The target is the LexA repressor DNA-binding domain-containing protein, from bacteria.

Target sequence: MNLSAAQNDALKWLRERGGDGCFDNNGIVLAGGETAPIMRATWNALRDLGLIEFYNPRPDRKGRGRIRIAQSQAAGV

Starting binder sequence: MSPADAREKLRLYREALREIRRRSRRAGSRRAERIFRRKAARVLQTSSSAEAARRRLKILLPELDYYLANQ

Predicted structure:
């Protein structure tokens, strides 16, 4: 599987910040006290590939939920 | 890094821990407190200056608020 440079950068960025983050109200990822310089399309592509997960236990609330490195990938590292 | 800079980093970290505890306990989330204490410790460990730590800790608190809102 060959990832684009942007996709690899996004994975590395999130892993370096604990592998877990939150979306702000504008859909931008916050992790470890930093704002991700990563396009939403890149996160979406990684989700579609199964390398990250979007999750939101309360979908009726404002905000877009949380993002994390997929557990199968975290366990493999 | 100078000793004064290191002392300022530690002061900012302690202030952030206090605020993390307050917000997490108000929301009844020991899990959030544990996670965000670890994130704050990582900011302290990986910031090369007190100014870098200050900016990251300032964003960490809104990150916590979003985490708590989507629990």
């Amino acid at each position: 599987m060959n990832l684009s440079a942007a996709q690899n950068d996004a994975l590395k960025w999130l892993r370096e910040r604990g592998g877990d983050g939150c979306f702000d109200n504008n859909g931008i990822v916050l992790a470890g006290g930093e704002t991700a310089p990563i396009m939403r399309a890149t996160w979406n592509a990684l989700r579609d590939l199964g390398l990250i997960e979007f999750y939101n236990p309360r979908p009726d609330r404002k905000g877009r939920g949380r993002i994390r490195i997929a557990q199968s990938q975290a366990a493999g590292v | 890094m100078s000793p004064a800079d290191a002392r300022e980093k530690l002061r900012l970290y302690r202030e952030a821990l206090r605020e993390i505890r307050r917000r997490s306990r108000r929301a009844g989330s020991r899990r959030a407190e544990r996670i965000f204490r670890r994130k704050a410790a990582r900011v302290l460990q990986t910031s090369s200056s007190a100014e870098a730590a200050r900016r990251r800790l300032k964003i960490l608190l809104p990150e916590l608020d979003y985490y708590l809102a989507n629990q």

Every structure and every effect on binding described here is computed, not measured: each verdict rests on how a structure prediction model rated the interface.

## Arg56→Lys

Residue 56 of the binder sits on its third helix. In the starting design, Arg56 packs against the target's Gly33 and Glu34 and forms a salt bridge with Glu34. The edit keeps the positive charge but changes the group that carries it.

Arg56→Lys and predicted binding to the target: sharply downward. The starting design stays in place. The model cannot place the variant with confidence, so no new contacts can be read. Lysine's smaller charged group probably does not replace arginine's broader one beside Glu34.

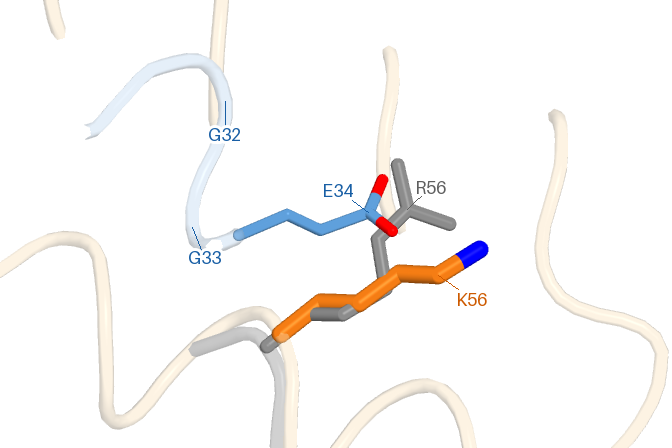
Arg56→Lys beside the target's Gly32, Gly33 and Glu34, with the old side chain in gray, the new one in orange and the target's residues in blue. In every panel, a dashed line is a polar contact in that particular model; some don't hold up in repeat predictions, and the text doesn't count them.

## Leu60→Ile

One turn along the same helix, Leu60 packs on the target's Gly32 and Gly33, in a loop. The edit swaps one greasy side chain for another of equal size but different shape.

The Leu60→Ile change is predicted to hurt binding badly, and it is not kept. The variant has no reliable modelled position at the interface. The contacts do not explain so large a loss from so small an edit.

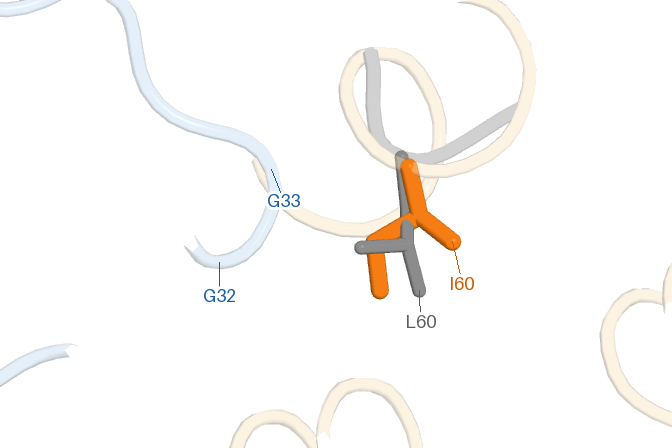
Leu60→Ile beside the target's Gly32 and Gly33.

## Glu63→Ser with Gln71→Trp

Glu63, on the third helix, packs on the target's Leu30 and Ala31, and its side chain hydrogen-bonds to the backbone of Gly32 and Gly33. Gln71, the binder's last residue, lies in a loop and makes only slight contact with the target's Pro57, Arg58 and Arg66. Both change at once.

With the two edits applied, binding to the target is presumably much reduced, and the starting design remains the reference. Neither new residue can be placed confidently. Serine is shorter than glutamate and uncharged, which may cost contacts, but the pair cannot be separated here.

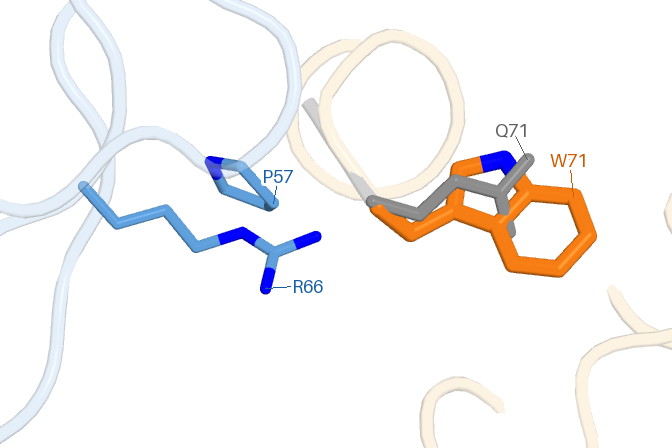
Gln71→Trp beside the target's Pro57 and Arg66.

## Asn70→Asp

Near the end of the third helix, Asn70 packs on the target's Gly65, and its backbone hydrogen-bonds to the target's Arg66. The edit keeps the size and adds a negative charge.

Carrying Asn70→Asp, the binder is predicted to form a far weaker interaction than the starting design does, so the edit is dropped. No trustworthy pose emerges. An acid might be expected to suit the nearby target arginines, so the contacts leave this result unexplained.

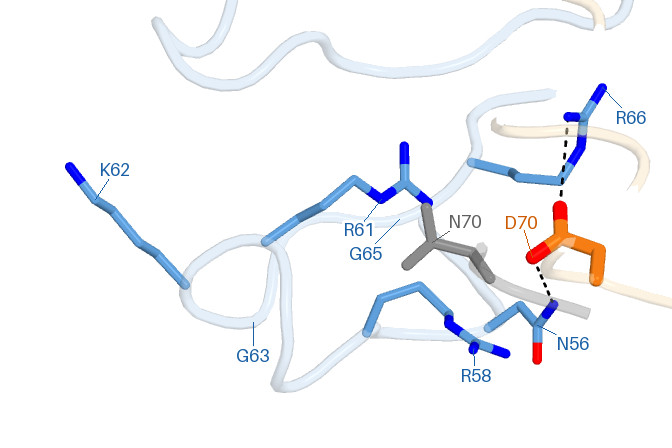
Asn70→Asp among the target's Asn56, Arg58, Arg61, Lys62, Gly63, Gly65 and Arg66.

## Asp5→Thr with Pro62→Arg

Asp5, on the first helix, and Pro62, on the third, both lack steady contact with the target. One edit removes a negative charge; the other introduces a positive one.

With both edits, the overall complex seems more tightly bound in the prediction, and the pair is carried forward. Thr5 still has no steady contact, while Arg62 lightly touches the target's Asp24 and Leu30. Elsewhere, the Arg56 side chain gains a hydrogen bond to the backbone of Gly32, and Glu63 gains packing on Cys22 but loses its bond to the backbone of Gly33. Arginine's charge plausibly suits Asp24, though the gain belongs to the pair.

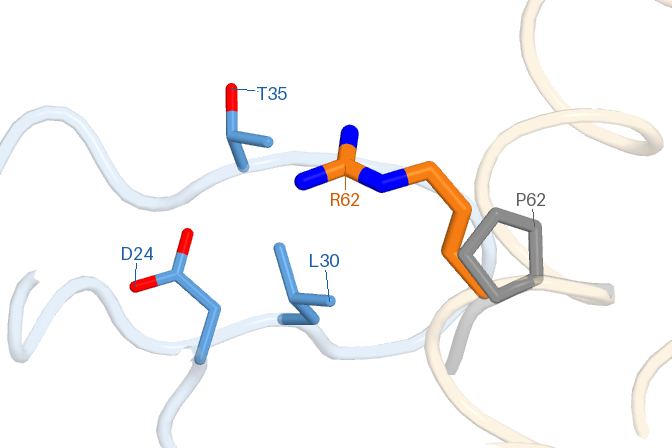
Pro62→Arg beside the target's Asp24, Leu30 and Thr35.

## Asn70→Thr

Residue 70 changes again. In the best design so far, Asn70 packs on the target's Asn56, Gly65 and Arg66. The edit trades an amide for a smaller side chain with a hydroxyl and a methyl group.

Asn70→Thr and predicted binding to the target: upward. The edit is kept. Thr70 holds all three packing contacts, adds Arg58, and forms a side-chain hydrogen bond with Arg66. A compact, neutral side chain that is both polar and greasy probably fits this mixed surface.

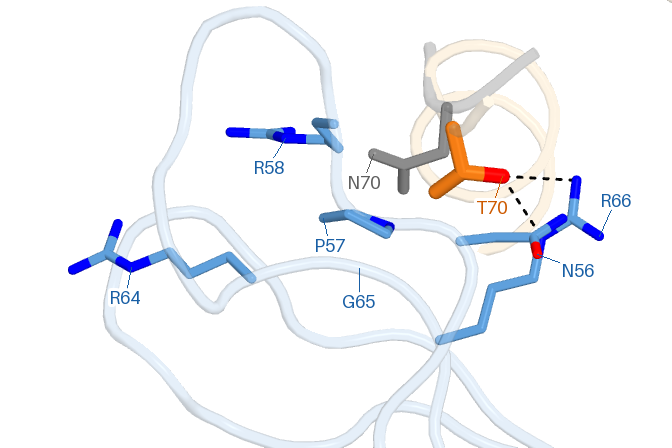
Asn70→Thr among the target's Asn56, Pro57, Arg58, Arg64, Gly65 and Arg66.

## Leu68→Ile with Gln71→Glu

Leu68, on the third helix, and Gln71, in the terminal loop, have no steady target contact in the best design so far. The first edit reshapes a greasy side chain; the second adds a negative charge.

The paired change is predicted to help binding, and both edits carry forward. Ile68 still makes no steady contact, while Glu71 lightly touches the target's Arg66. Thr70 gains a backbone hydrogen bond to Asn56 but no longer packs on it. Attraction between Glu71 and the target's arginines may contribute, but the pair shares the credit.

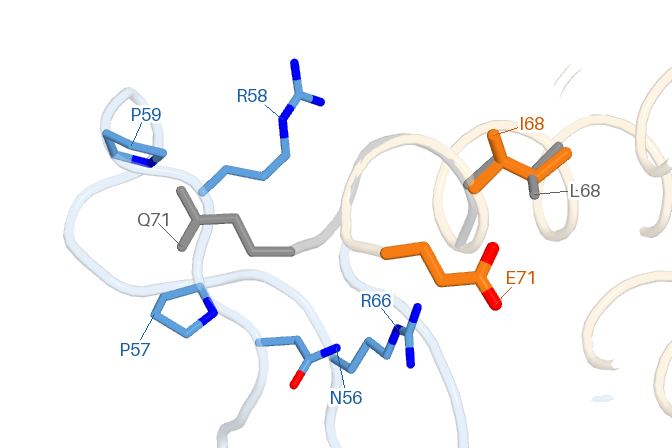
Gln71→Glu and Leu68→Ile beside the target's Asn56, Pro57, Arg58, Pro59 and Arg66.

## Arg56→Leu

In the best design so far, Arg56 packs on the target's Glu34 and forms a salt bridge with it. The edit replaces this charged side chain with a greasy one.

With Arg56→Leu applied, binding to the target is presumably greatly reduced, and the edit is rejected. Leu56 still packs on Glu34, but the salt bridge is gone. The likely reason is that leucine cannot answer the acid's charge.

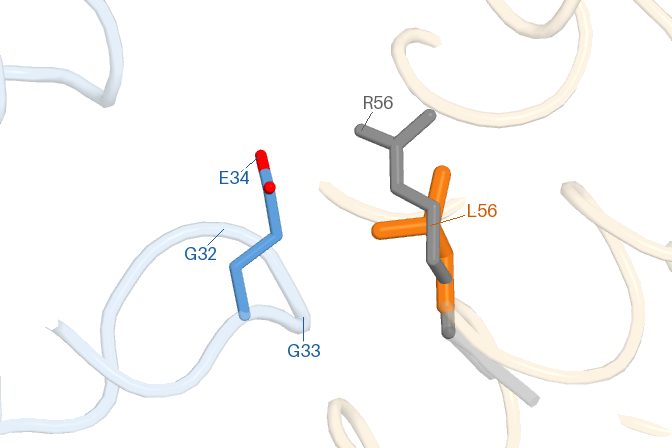
Arg56→Leu beside the target's Gly32, Gly33 and Glu34.

## Tyr66→Ser

Tyr66, on the third helix, packs on the target's Cys22, Asp24, Asn25 and Leu30, and its side chain hydrogen-bonds to the backbone of Asn25. The edit keeps a hydroxyl but removes the aromatic ring.

Carrying Tyr66→Ser, the binder is predicted to interact more weakly than the best design so far, which stands. Ser66 packs only on Cys22 and hydrogen-bonds to the backbone of Phe23. Ile59 gains packing on Thr35, while Arg56 loses its salt bridge with Glu34. Serine is probably too small to cover what the ring covered.

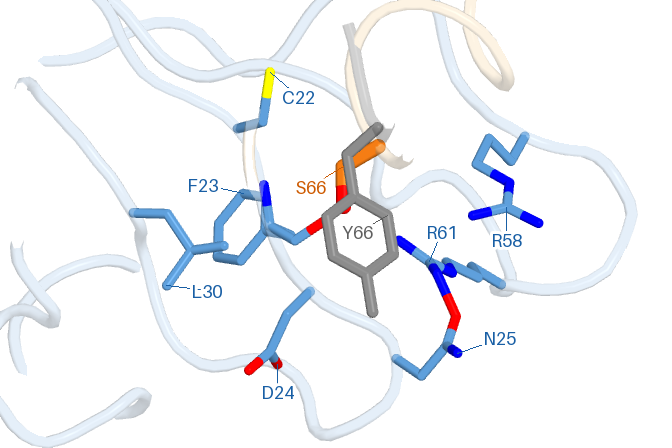
Tyr66→Ser among the target's Cys22, Phe23, Asp24, Asn25, Leu30, Arg58 and Arg61.

## Val43→His with Tyr66→Ser

Val43, on the second helix, lightly touches the target's Gly32. Here it changes along with Tyr66, whose broad contacts are those just described.

With both edits, the overall complex seems much more loosely bound in the prediction, and neither is kept. The new residues have no dependable placement. Losing the ring probably hurts again, as it does alone; what histidine adds to the loss is unclear.

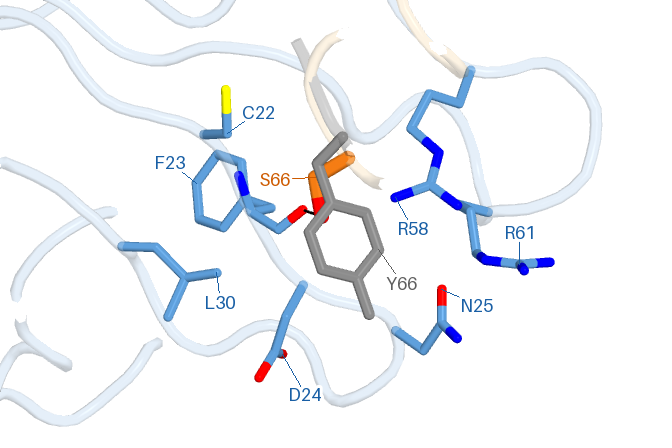
Tyr66→Ser among the target's Cys22, Phe23, Asp24, Asn25, Leu30, Arg58 and Arg61, from the variant that also carries Val43→His.

## Glu71→Tyr

Glu71 lightly touches the target's Arg66. The edit exchanges its negative charge for a large aromatic ring.

Glu71→Tyr and predicted binding to the target: sharply downward. The best design so far is unchanged. Tyr71 forms a backbone hydrogen bond to Arg58, Glu63 packs on Cys22 and Thr70 packs on Gly63. Against that, Arg56 stops packing on Glu34, and Thr70 loses both its backbone bond to Asn56 and its packing on Arg66. Losing the negative charge near the target's arginines may be part of the cause.

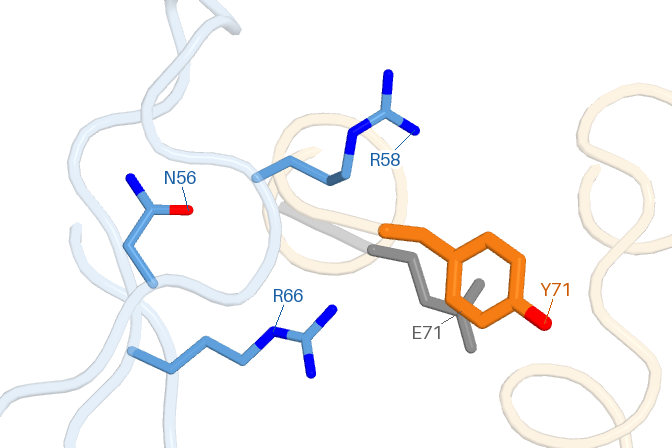
Glu71→Tyr beside the target's Asn56, Arg58 and Arg66.

## Tyr66→Lys

Tyr66 still packs on the target's Cys22, Asp24, Asn25 and Leu30 and hydrogen-bonds to the backbone of Asn25. The edit puts a long, positively charged chain in place of the ring.

The Tyr66→Lys change is predicted to hurt binding badly, and it is set aside. No confident contacts can be read. Lysine could in principle attract Asp24, but it lacks an aromatic surface to lay against Leu30 and its neighbors, which probably matters more.

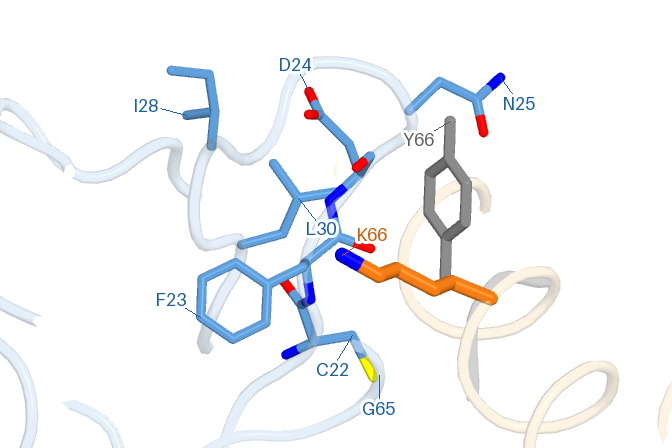
Tyr66→Lys among the target's Cys22, Phe23, Asp24, Asn25, Ile28, Leu30 and Gly65.

## Leu60→His

Leu60 packs on the target's Gly33. The edit replaces a greasy side chain with a polar aromatic one.

With Leu60→His applied, binding to the target is presumably enhanced, and the edit is carried forward. His60 itself only grazes Gly33. Around it, Val43 packs on Gly32, Glu63 on Cys22 and Thr70 on Asn56, while Glu63 loses its packing on Ala31 and its hydrogen bonds to the backbone of Gly32 and Gly33. These mixed shifts do not clearly explain the gain.

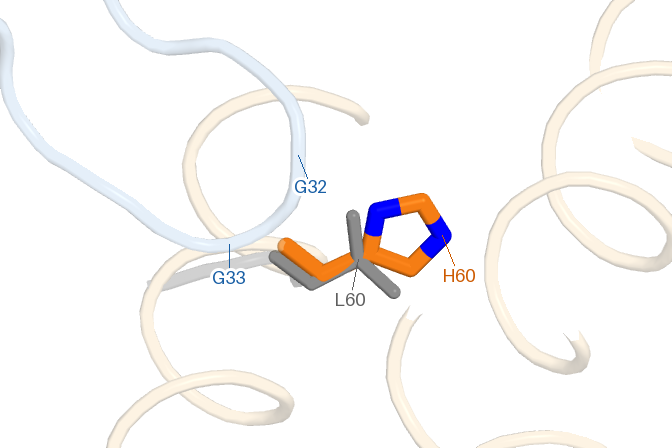
Leu60→His beside the target's Gly32 and Gly33.

## Glu71→Leu

Glu71 now forms backbone hydrogen bonds to the target's Arg58 and Arg61. The edit swaps its acidic side chain for a greasy one.

Carrying Glu71→Leu, the binder is predicted to form a far weaker interaction than the best design so far, so glutamate stays. The variant yields no confident pose. Leucine offers no charge to the surrounding arginines, a likely part of the loss.

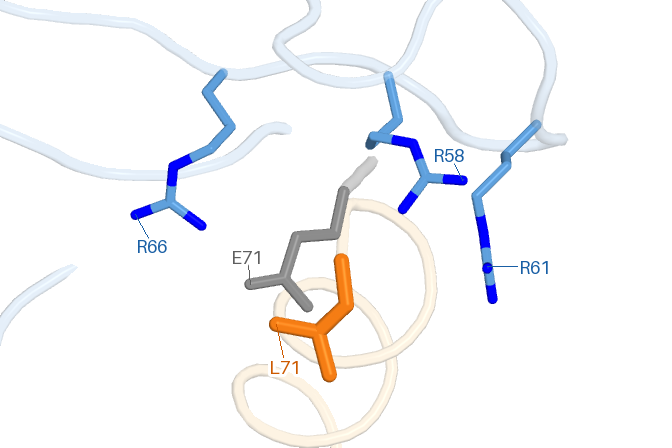
Glu71→Leu beside the target's Arg58, Arg61 and Arg66.

## Arg56→Lys with Glu71→Gln

Arg56 packs on the target's Gly33, hydrogen-bonds through its side chain to the backbone of Gly32 and forms a salt bridge with Glu34. Glu71 makes backbone hydrogen bonds to Arg58 and Arg61. One edit keeps its charge; the other removes it.

With both edits, the overall complex seems far more loosely bound in the prediction, and neither is retained. Neither residue is placed reliably. Arg56→Lys alone gives a similar loss in the starting design, so it may account for much of this one; the part played by glutamine stays open.

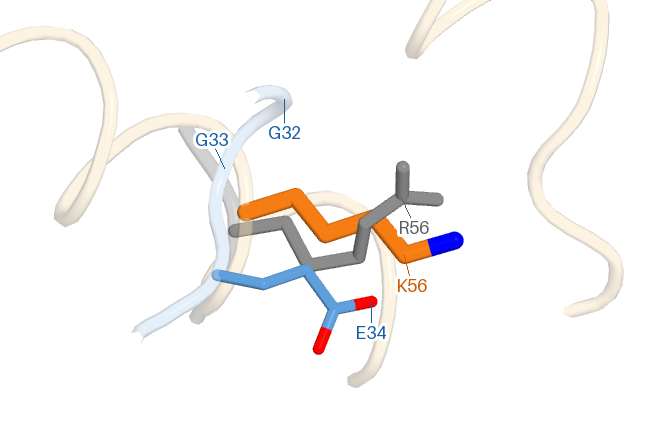
Arg56→Lys beside the target's Gly32, Gly33 and Glu34, from the variant that also carries Glu71→Gln.

## Tyr66→Gly with Ala69→Ser

Tyr66 packs on the target's Asp24, Asn25 and Leu30. Ala69, on the same helix, lightly touches Arg58, Arg61 and Gly63. The edits remove one side chain entirely and add a hydroxyl to the other.

The pair and predicted binding to the target: sharply downward. Both edits are discarded. The interface cannot be modelled with confidence. Glycine has no side chain to replace the ring's packing, a probable cause, though serine's share is unknown.

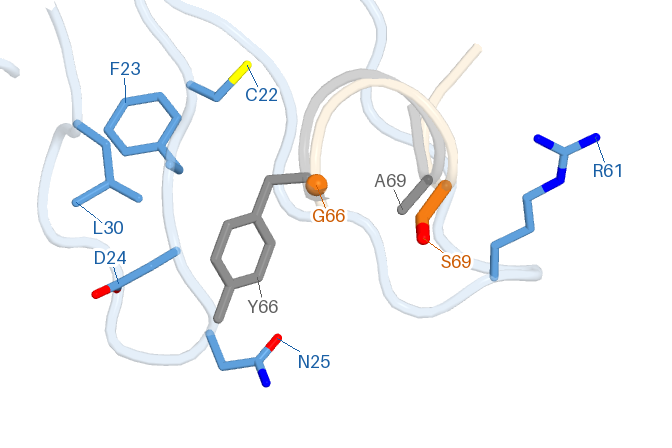
Tyr66→Gly and Ala69→Ser among the target's Cys22, Phe23, Asp24, Asn25, Leu30 and Arg61.

## Ile59→Tyr with Arg62→Met

Ile59 packs on the target's Gly33 and Glu34. Arg62 forms a salt bridge with Asp24 and packs on Leu30. The edits enlarge the first side chain and strip the charge from the second.

The paired change is predicted to hurt binding, and the best design so far is retained. Tyr59 packs on Gly33 and Thr35, but Met62 has no steady contact. Thr70 trades Gly63 for Arg58, and Glu71 loses its backbone bonds to Arg58 and Arg61. Losing the charge pairing with Asp24 is a plausible factor, though the two edits are not separated.

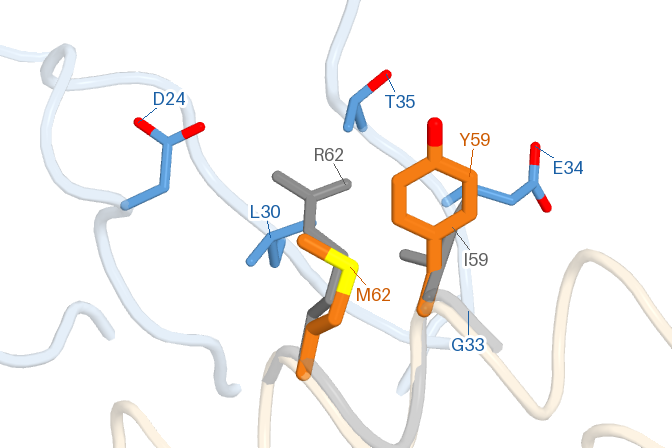
Ile59→Tyr and Arg62→Met beside the target's Asp24, Leu30, Gly33, Glu34 and Thr35.

## Glu63→Tyr

Glu63 packs on the target's Cys22 and Leu30. The edit replaces an acidic side chain with a bulkier aromatic one.

With Glu63→Tyr applied, binding to the target is presumably much reduced, and glutamate stays. No reliable contacts can be read for Tyr63. The added bulk may not fit here, but the missing pose leaves that uncertain.

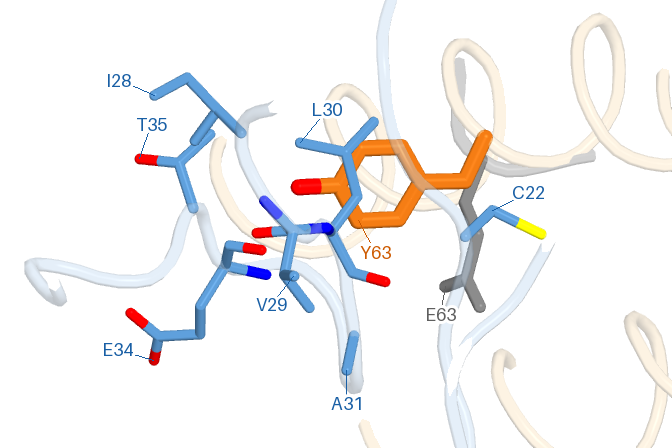
Glu63→Tyr among the target's Cys22, Ile28, Val29, Leu30, Ala31, Glu34 and Thr35.

## The best design and what the target wants

The best design overall is the one carrying Asp5→Thr, Leu60→His, Pro62→Arg, Leu68→Ile, Asn70→Thr and Gln71→Glu. It is predicted to bind far better than the starting design, through a confidently modelled interface.

Final binder sequence: MSPATAREKLRLYREALREIRRRSRRAGSRRAERIFRRKAARVLQTSSSAEAARRRLKIHLRELDYYIATE

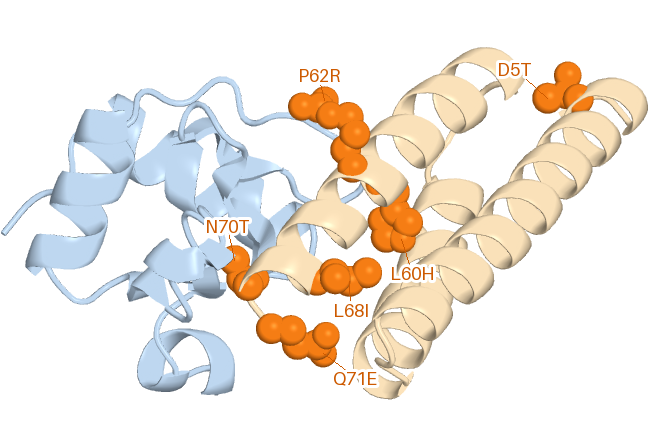
The whole final complex, with the target in pale blue, the binder in pale orange and the side chains that differ from the start as orange spheres.

The predictions favor a third helix that matches the target patch by patch. At position 56 they favor arginine, which reaches Glu34 and the Gly32 backbone; lysine and leucine both fare far worse. At position 66 they favor tyrosine, whose ring covers Asp24, Asn25 and Leu30; serine and lysine each lose alone, and glycine loses in a pair.

Near the target's arginines, they favor a small, neutral, hydrogen-bonding threonine at position 70 over asparagine, and disfavor aspartate. At position 71 they favor glutamate over tyrosine or leucine, although glutamate arrives together with Leu68→Ile. Glutamate also looks best at position 63: tyrosine fails there alone, and serine only in a pair.

Arginine at position 62 suits Asp24 on charge, but both its arrival and its removal come with other edits. Position 60 favors histidine over leucine, and leucine over isoleucine, for reasons the contacts do not show. Tyr67, never varied, packs on Cys22 and Arg66 and is a sensible residue to keep.

What to avoid, on these predictions, is trimming the ring at 66, replacing the arginine at 56, or assuming that similar side chains are interchangeable.